The target is the N-terminal Ras-GEF domain of human Rap guanine nucleotide exchange factor 5.

Target sequence: DRYVVVSGTPEKILEHLLNDLHLEEVQDKETETLLDDFLLTYTVFMTTDDLCQALLRHYSAKKYQGKEENSDVPRRKRKVLHLVSQWIALYKDWLPEDEHSKMFLKTIYRNVLDDVYEYPILEKELKEFQKILG

Starting minibinder sequence: MSLEEKFIEKIKEINKKHGLKMTVDPEKSVVPIFVYVGEDGSERIVLGFAPKDANVPIDEDGNPIKYEADPELEKLIEELNEALQEFKKKRQ

Here is the predicted structure of the unmutated complex.
């Protein structure tokens, strides 16, 4: 009837959301709604700095889960960048002015610039990120 | 008080009404709750808090667990979802 509940720690819920993102052409409506709802509510259960640090960890992750090698690394980076783009779109003027998120955005942008050399597939996300940040 | 701040305060109020304690330390007893409504094929998600000792199952490592809500949790979810939908309308 009714309510199917998914519960976990904030960090594991974030990981779940990142894994569910589709990078192929079409993002389904349910996934976009879930991502928006998370980004609208996260301050109930984590600080903005907590989110920034978690996103950096996910962006920089290389190994683990044992399965993700070179082919999965750029996909994880792209999923993090997609989430960041949605986050910026939801909070436009506020997000660049918050000191923690401001430093995070500079750091992630620099990492993407470095990574595009090794992972050219990130060029698409880099262009979107540059366009959003102006 | 901004619209976002009013929304967060409303969520805290709803959680407190249902006996939940709020904490911002993600390494402690903070358990977000997702809600899916699948009866008509639609899915909605409302995040909330539940302390570790609440009757909310979680994996020992904090991995997501999916389960059906009992009636008391359903009331909480309905109030949280209503608050979220009102907030989304006001942001438009």
């Amino acid at each position: 009837d009714r309510y199917v509940v998914v519960s976990g720690t904030p960090e594991k819920i974030l990981e779940h959301l990142l894994n569910d993102l589709h990078l192929e052409e079409v993002q389904d409506k349910e996934t976009e709604t879930l991502l928006d709802d998370f980004l609208l509510t996260y301050t109930v259960f984590m600080t903005t700095d907590d989110l920034c640090q978690a996103l950096l960890r996910h962006y920089s992750a290389k190994k683990y889960q044992g399965k993700e090698e070179n082919s999965d690394v750029p996909r994880r980076k792209r999923k993090v960048l997609h989430l960041v783009s949605q986050w910026i779109a939801l909070y436009k003027d506020w997000l660049p002015e918050d000191e923690h998120s401001k430093m995070f955005l500079k750091t992630i942008y620099r990492n993407v610039l470095d990574d595009v050399y090794e992972y050219p597939i990130l060029e698409k996300e880099l262009k979107e990120f540059q366009k959003i940040l102006g | 008080m901004s619209l976002e701040e009013k929304f967060i305060e409303k969520i805290k109020e709803i959680n407190k009404k249902h006996g939940l304690k709020m904490t911002v330390d993600p390494e402690k007893s903070v358990v977000p709750i997702f809600v899916y409504v699948g009866e008509d094929g639609s899915e909605r998600i409302v995040l909330g808090f539940a302390p570790k000792d609440a009757n909310v199952p979680i994996d020992e490592d904090g991995n997501p667990i999916k389960y059906e809500a009992d009636p008391e949790l359903e009331k909480l979810i309905e109030e949280l979802n209503e608050a979220l939908q009102e907030f989304k309308k006001k942001r438009q």

All structures and binding effects described here were computed rather than measured, and would need testing at the bench.

## Candidate 1: Positions 7, 32 and 66

Swapping Phe7→Tyr, Pro32→Trp and Lys66→Tyr in the starting binder left predicted binding about the same. Pro32, in the binder's first strand, had only grazed the target, whereas the larger tryptophan rested against target Val5 and Ser7. Positions 7 and 66 kept their respective target partners, Thr41 and Val6. Other contacts came and went, so the effects may have offset one another. The starting design remained the current lead.

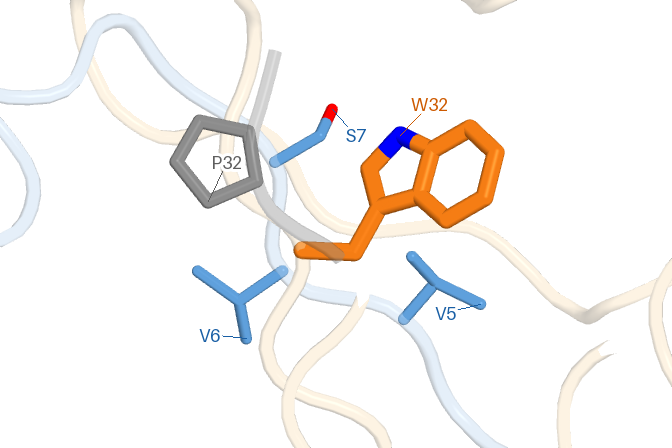
Pro32→Trp near target Val5, Val6 and Ser7, with the old binder overlaid on the new pose, the old side chain gray, the new one orange and target residues blue. The close-ups each come from a single predicted structure, whose polar contacts are dashed; the discussion ignores those that don't recur across predictions.

## Candidate 2: Positions 26, 58 and 74

Pro26→Ile, Ile58→Asn and Glu74→Phe together brought a large predicted loss. In the current lead, Pro26 lay against target Asp50, Ile58 against target Ser7 and Gly8, and Glu74 against target Tyr3. The variant could not be placed reliably on the target. Removing a rigid proline and a nonpolar isoleucine from binder loops may have mattered, but no single swap could be blamed. All three were dropped.

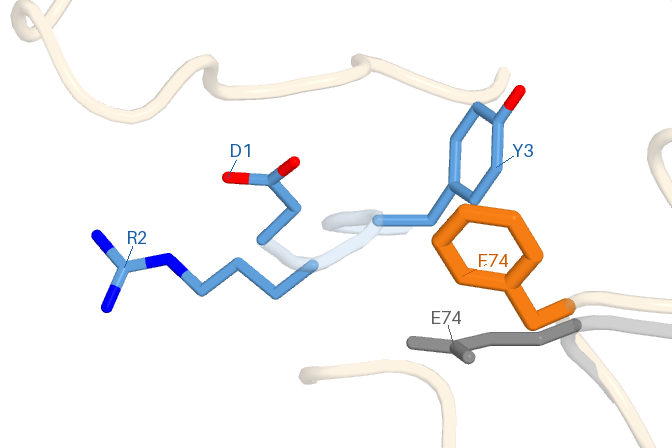
Glu74→Phe with target Asp1, Arg2 and Tyr3, the old binder superimposed on the new pose.

## Candidate 3: Position 24

Val24→Asn gave a slight predicted gain. In this binder loop, valine had brushed target Phe45 and Met46, while asparagine made similarly faint contact with target Thr43, Thr47 and Asp50. An amide plausibly suited those polar neighbours, although such light contacts offered little explanation. This candidate became the current lead.

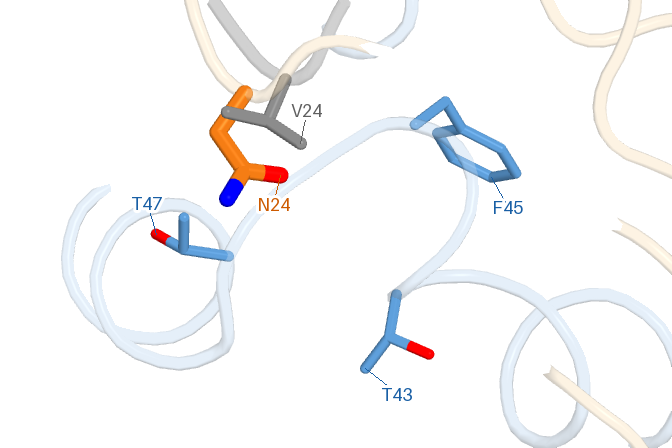
Val24→Asn beside target Thr43, Phe45 and Thr47.

## Candidate 4: Position 74

With Glu74→Val, predicted binding was essentially unchanged. Both side chains reached from the binder's second helix to target Tyr3, suggesting that this contact did not need a negative charge. Binder Pro26 picked up target Phe45 and Met46, while binder Ile77 lost its contact with Tyr3. The current lead kept Glu74.

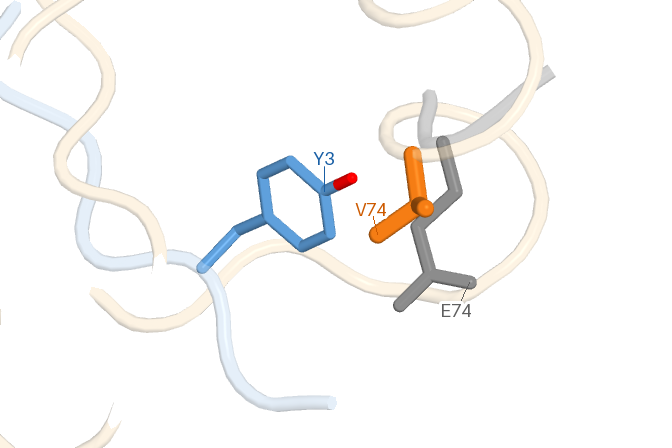
Glu74→Val next to target Tyr3.

## Candidate 5: Positions 62, 63 and 78

A large predicted loss followed Gly62→Glu, Asn63→Asp and Glu78→Gln. In the binder, Gly62 had formed a backbone hydrogen bond with target Thr9, Asn63 had met target Lys12, and Glu78 had leaned on target Tyr3. None of the replacements held a stable contact. The binder shifted, and its Ile65 lost a backbone hydrogen bond with target Ser7.

Glycine allows turns that other residues make poorly, so replacing it may have distorted the loop leading into the third strand. The swaps were not tested separately, however, and none was kept.

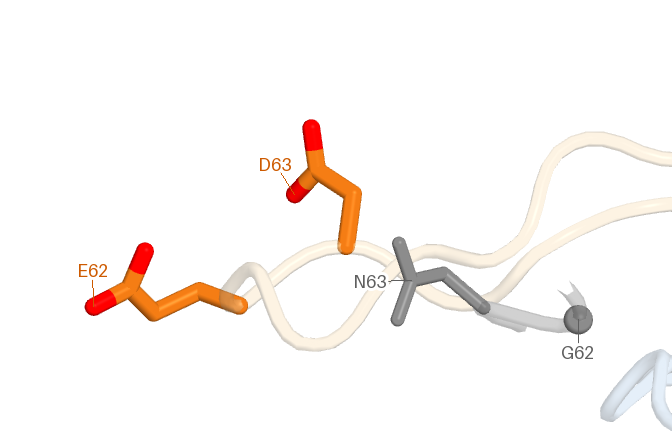
Gly62→Glu and Asn63→Asp, with the old binder overlaid on the new pose and no target residue near enough to draw.

## Candidate 6: Position 68

Glu68→Phe produced neither a predicted gain nor a loss. The glutamate, in the binder's third strand, had formed a salt bridge with target Arg2. Phenylalanine gave up that charge pairing but lay against both Arg2 and target Val4. Broader packing may have compensated for the missing salt bridge, and the current lead stood.

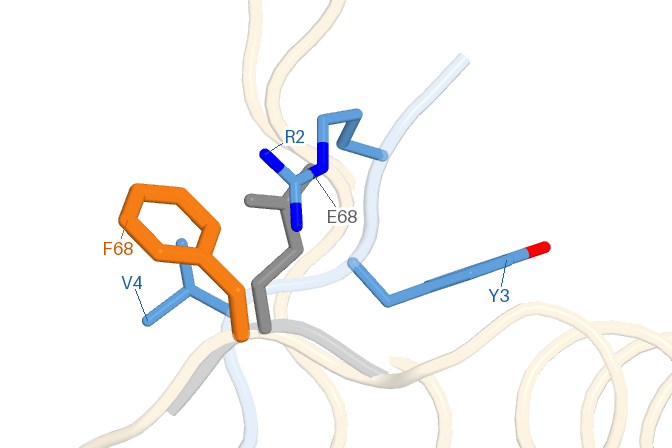
Glu68→Phe alongside target Arg2, Tyr3 and Val4.

## Candidate 7: Position 33

The swap Ile33→Asn led to a predicted loss. Isoleucine in the binder's first strand had rested on target Val6. Asparagine kept that contact, added a backbone hydrogen bond to Val6 and reached target Ile13, so lost contacts did not explain the result. A likely cost was placing a polar amide among nonpolar side chains, where it would shed water without finding good replacement partners. Ile33 was retained.

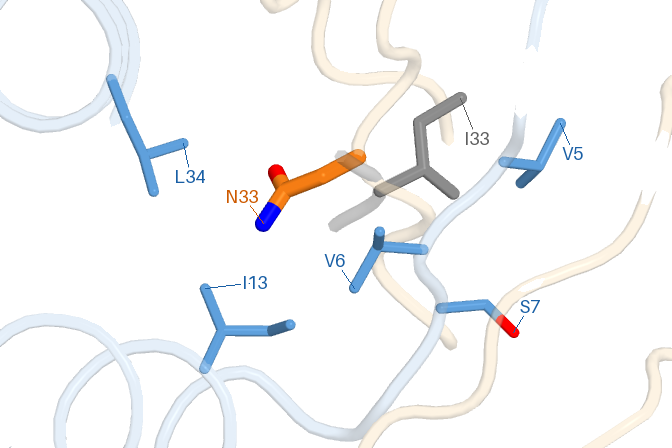
Ile33→Asn among target Val5, Val6, Ser7, Ile13 and Leu34.

## Candidate 8: Position 77

Ile77→Ser came out as a predicted loss. From the binder's second helix, isoleucine had pressed against target Tyr3, which the short serine scarcely reached. Neighbouring binder Glu78 also lost its contact with that tyrosine. Reduced coverage of the aromatic ring may have been responsible, and the swap was set aside.

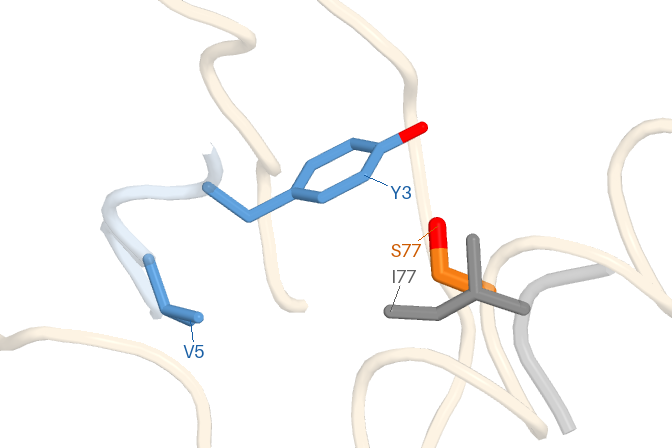
Ile77→Ser near target Tyr3 and Val5.

## Candidate 9: Positions 35, 36 and 65

Combining Val35→Ile, Tyr36→Ala and Ile65→Tyr made little difference to predicted binding. Binder positions 35 and 36 had only skimmed the target's N-terminal strand. Now Ile35 formed a backbone hydrogen bond with target Val4 and Ala36 met target Tyr3, though these closer contacts brought no evident benefit. Position 65 kept its backbone bond with target Ser7. The current lead was unchanged.

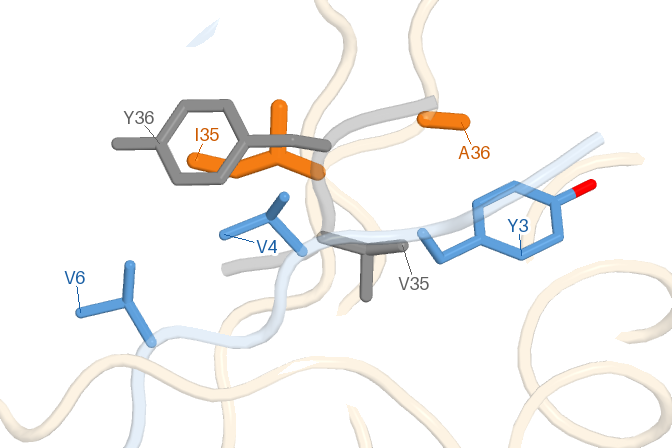
Val35→Ile and Tyr36→Ala with target Tyr3, Val4 and Val6.

## Candidate 10: Positions 32, 34 and 74

Pro32→Met, Phe34→Ala and Glu74→Val delivered a large predicted gain. In the binder's first strand, Pro32 and Phe34 had made only glancing contacts. Met32 now settled against target Val5 and Ser7, and Ala34 against target Tyr3, which position 74 continued to touch. Binder loop residues also gained contacts with target Phe45 and Met46.

Proline lacks a backbone amide hydrogen and fits poorly in many strands, so removing it along with a bulky phenylalanine may have let the strands sit together better. The credit belonged to the combination: Glu74→Val alone had been neutral, and Trp32 had reached the same target residues in a candidate with no net gain. All three swaps joined Asn24 in the current lead.

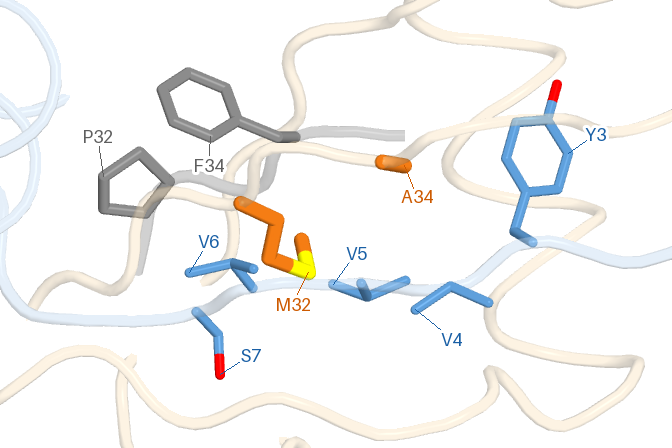
Pro32→Met and Phe34→Ala along target Tyr3 through Ser7, with the old binder superimposed on the new pose.

## Candidate 11: Position 65

Predicted binding held steady after Ile65→Leu. Both residues joined the binder's third strand to target Ser7 through a backbone hydrogen bond, as tyrosine had earlier. The main chain therefore seemed to matter more here than the shape of the side chain. The current lead kept Ile65.

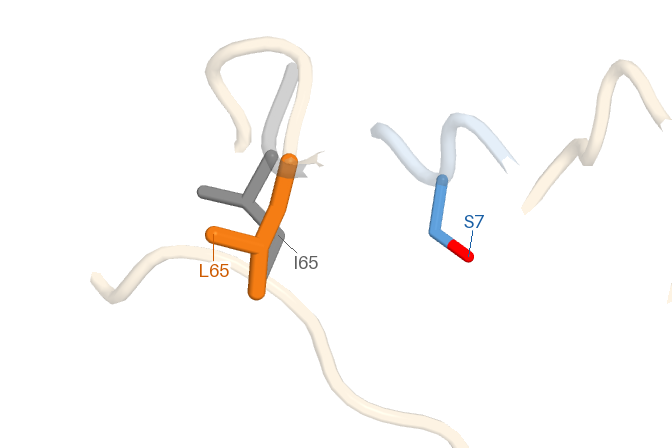
Ile65→Leu beside target Ser7.

## Candidate 12: Position 77

Ile77→Asp showed no appreciable predicted gain or loss. Aspartate stayed against target Tyr3, as isoleucine had and serine largely had not. Maintaining that contact may have mattered more than being nonpolar, although serine was tested in an earlier lead and the comparison was imperfect. The swap was not carried forward.

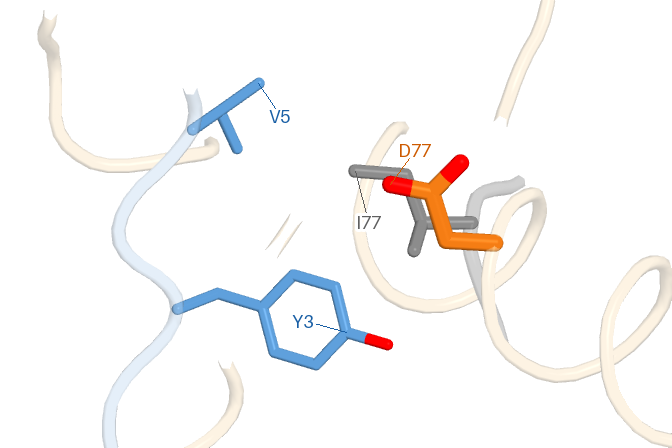
Ile77→Asp with target Tyr3 and Val5.

## Candidate 13: Position 35

Val35→Arg yielded a slight predicted gain. In the current lead, this first-strand position already made a backbone hydrogen bond with target Val4. Arginine preserved it and extended its positive charge to target Glu30, forming a salt bridge that probably supplied the small benefit. Elsewhere, binder Pro64 traded target Lys12 for Ile13 and His16. This candidate became the current lead.

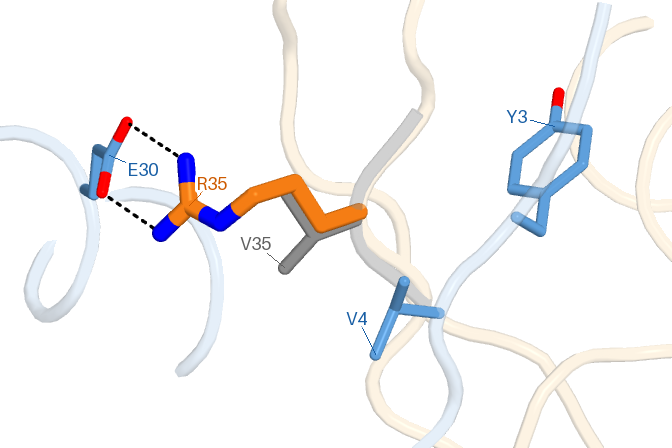
Val35→Arg with target Tyr3, Val4 and Glu30.

## Candidate 14: Positions 6, 24 and 66

Together, Lys6→Glu, Asn24→Gln and Lys66→Glu were predicted to be roughly neutral. Binder position 6 had no lasting target contact in either form, and position 66 lay against target Val4 and Val6 with either charge. Where Asn24 had rested on target Met46, the longer glutamine also touched target Thr47 and hydrogen-bonded to the backbone of target Thr43 and Met46. Losses elsewhere, including the bond from binder Pro57 to target Ser7, may have cancelled any benefit. None of the swaps was adopted.

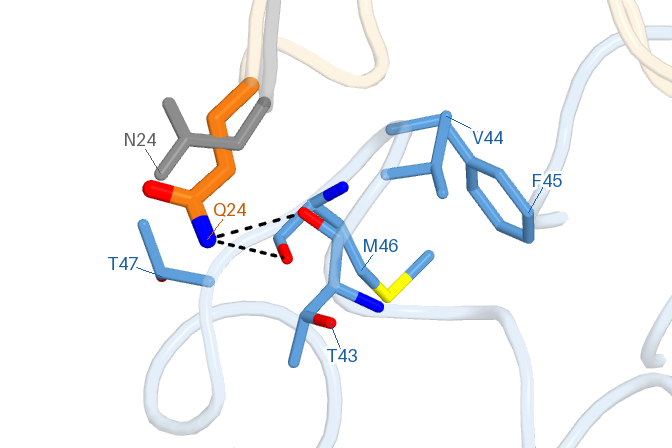
Asn24→Gln beside target Thr43 through Thr47.

## Candidate 15: Position 67

Tyr67→Asn left predicted binding about level. Tyrosine in the binder's third strand had covered target Val5 and Ser7 and hydrogen-bonded to Ser7. Asparagine kept only the position's backbone bond with Val5. The contacts did not explain why this cost so little, though backbone pairing may have been the main contribution. Tyr67 stayed.

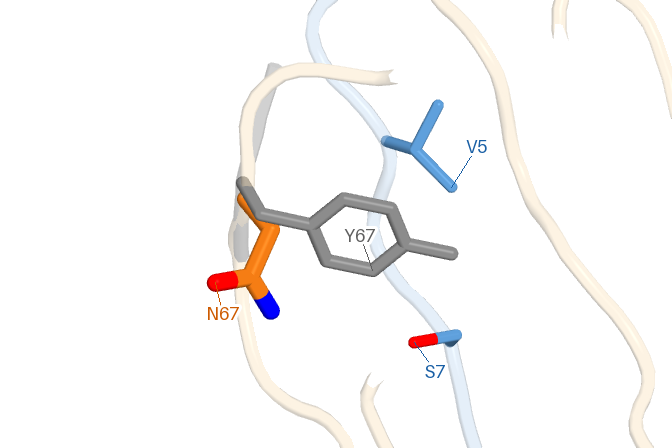
Tyr67→Asn near target Val5 and Ser7.

## What the predictions favor

Candidate 13 was the best design overall, with a large predicted gain over the start. It carried Val24→Asn, Pro32→Met, Phe34→Ala, Val35→Arg and Glu74→Val.

Final sequence: MSLEEKFIEKIKEINKKHGLKMTNDPEKSVVMIARYVGEDGSERIVLGFAPKDANVPIDEDGNPIKYEADPELVKLIEELNEALQEFKKKRQ

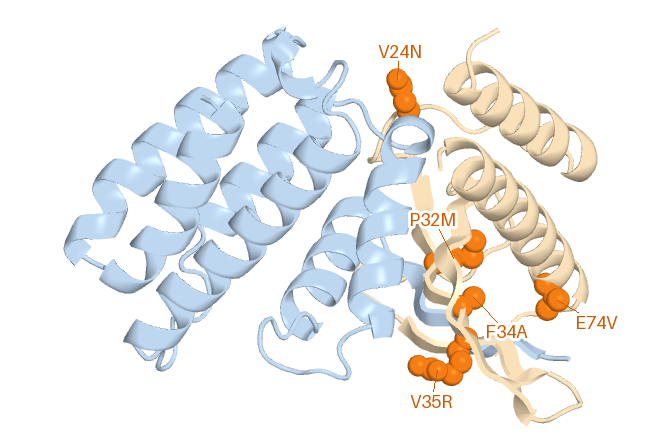
The whole final complex, with the target pale blue, the binder pale orange and side chains that differ from the start shown as orange spheres.

The predictions favored a binder that paired its backbone with the target's N-terminal strand from both sides. Binder Val31, Ile33, Arg35 and Val37 bonded to target Gly8, Val6, Val4 and Arg2, while binder Gly62, Ile65, Tyr67 and Ala69 bonded to target Thr9, Ser7, Val5 and Tyr3. In the binder's first strand, the preferred side chains were a nonpolar one at 33, a long positive one at 35, and methionine at 32 with a small alanine at 34, a pair tested only alongside Val74. Third-strand positions 65 to 68 tolerated more variety.

Around that pairing, nonpolar binder residues Phe7, Ile11, Met22, Leu47 and Phe49 covered the target's helical patch around Phe38, Thr41, Val44 and Phe45, with a polar asparagine slightly preferred over valine at nearby binder position 24. The binder's second helix supplied side chains able to reach target Tyr3 from positions 74, 77 and 78, and a positive Lys88 for target Asp37.

The predictions argued against asparagine at binder position 33 and serine at 77. They also disfavored the combined swaps at 26, 58 and 74 and at 62, 63 and 78, both of which altered binder loops that touched the target.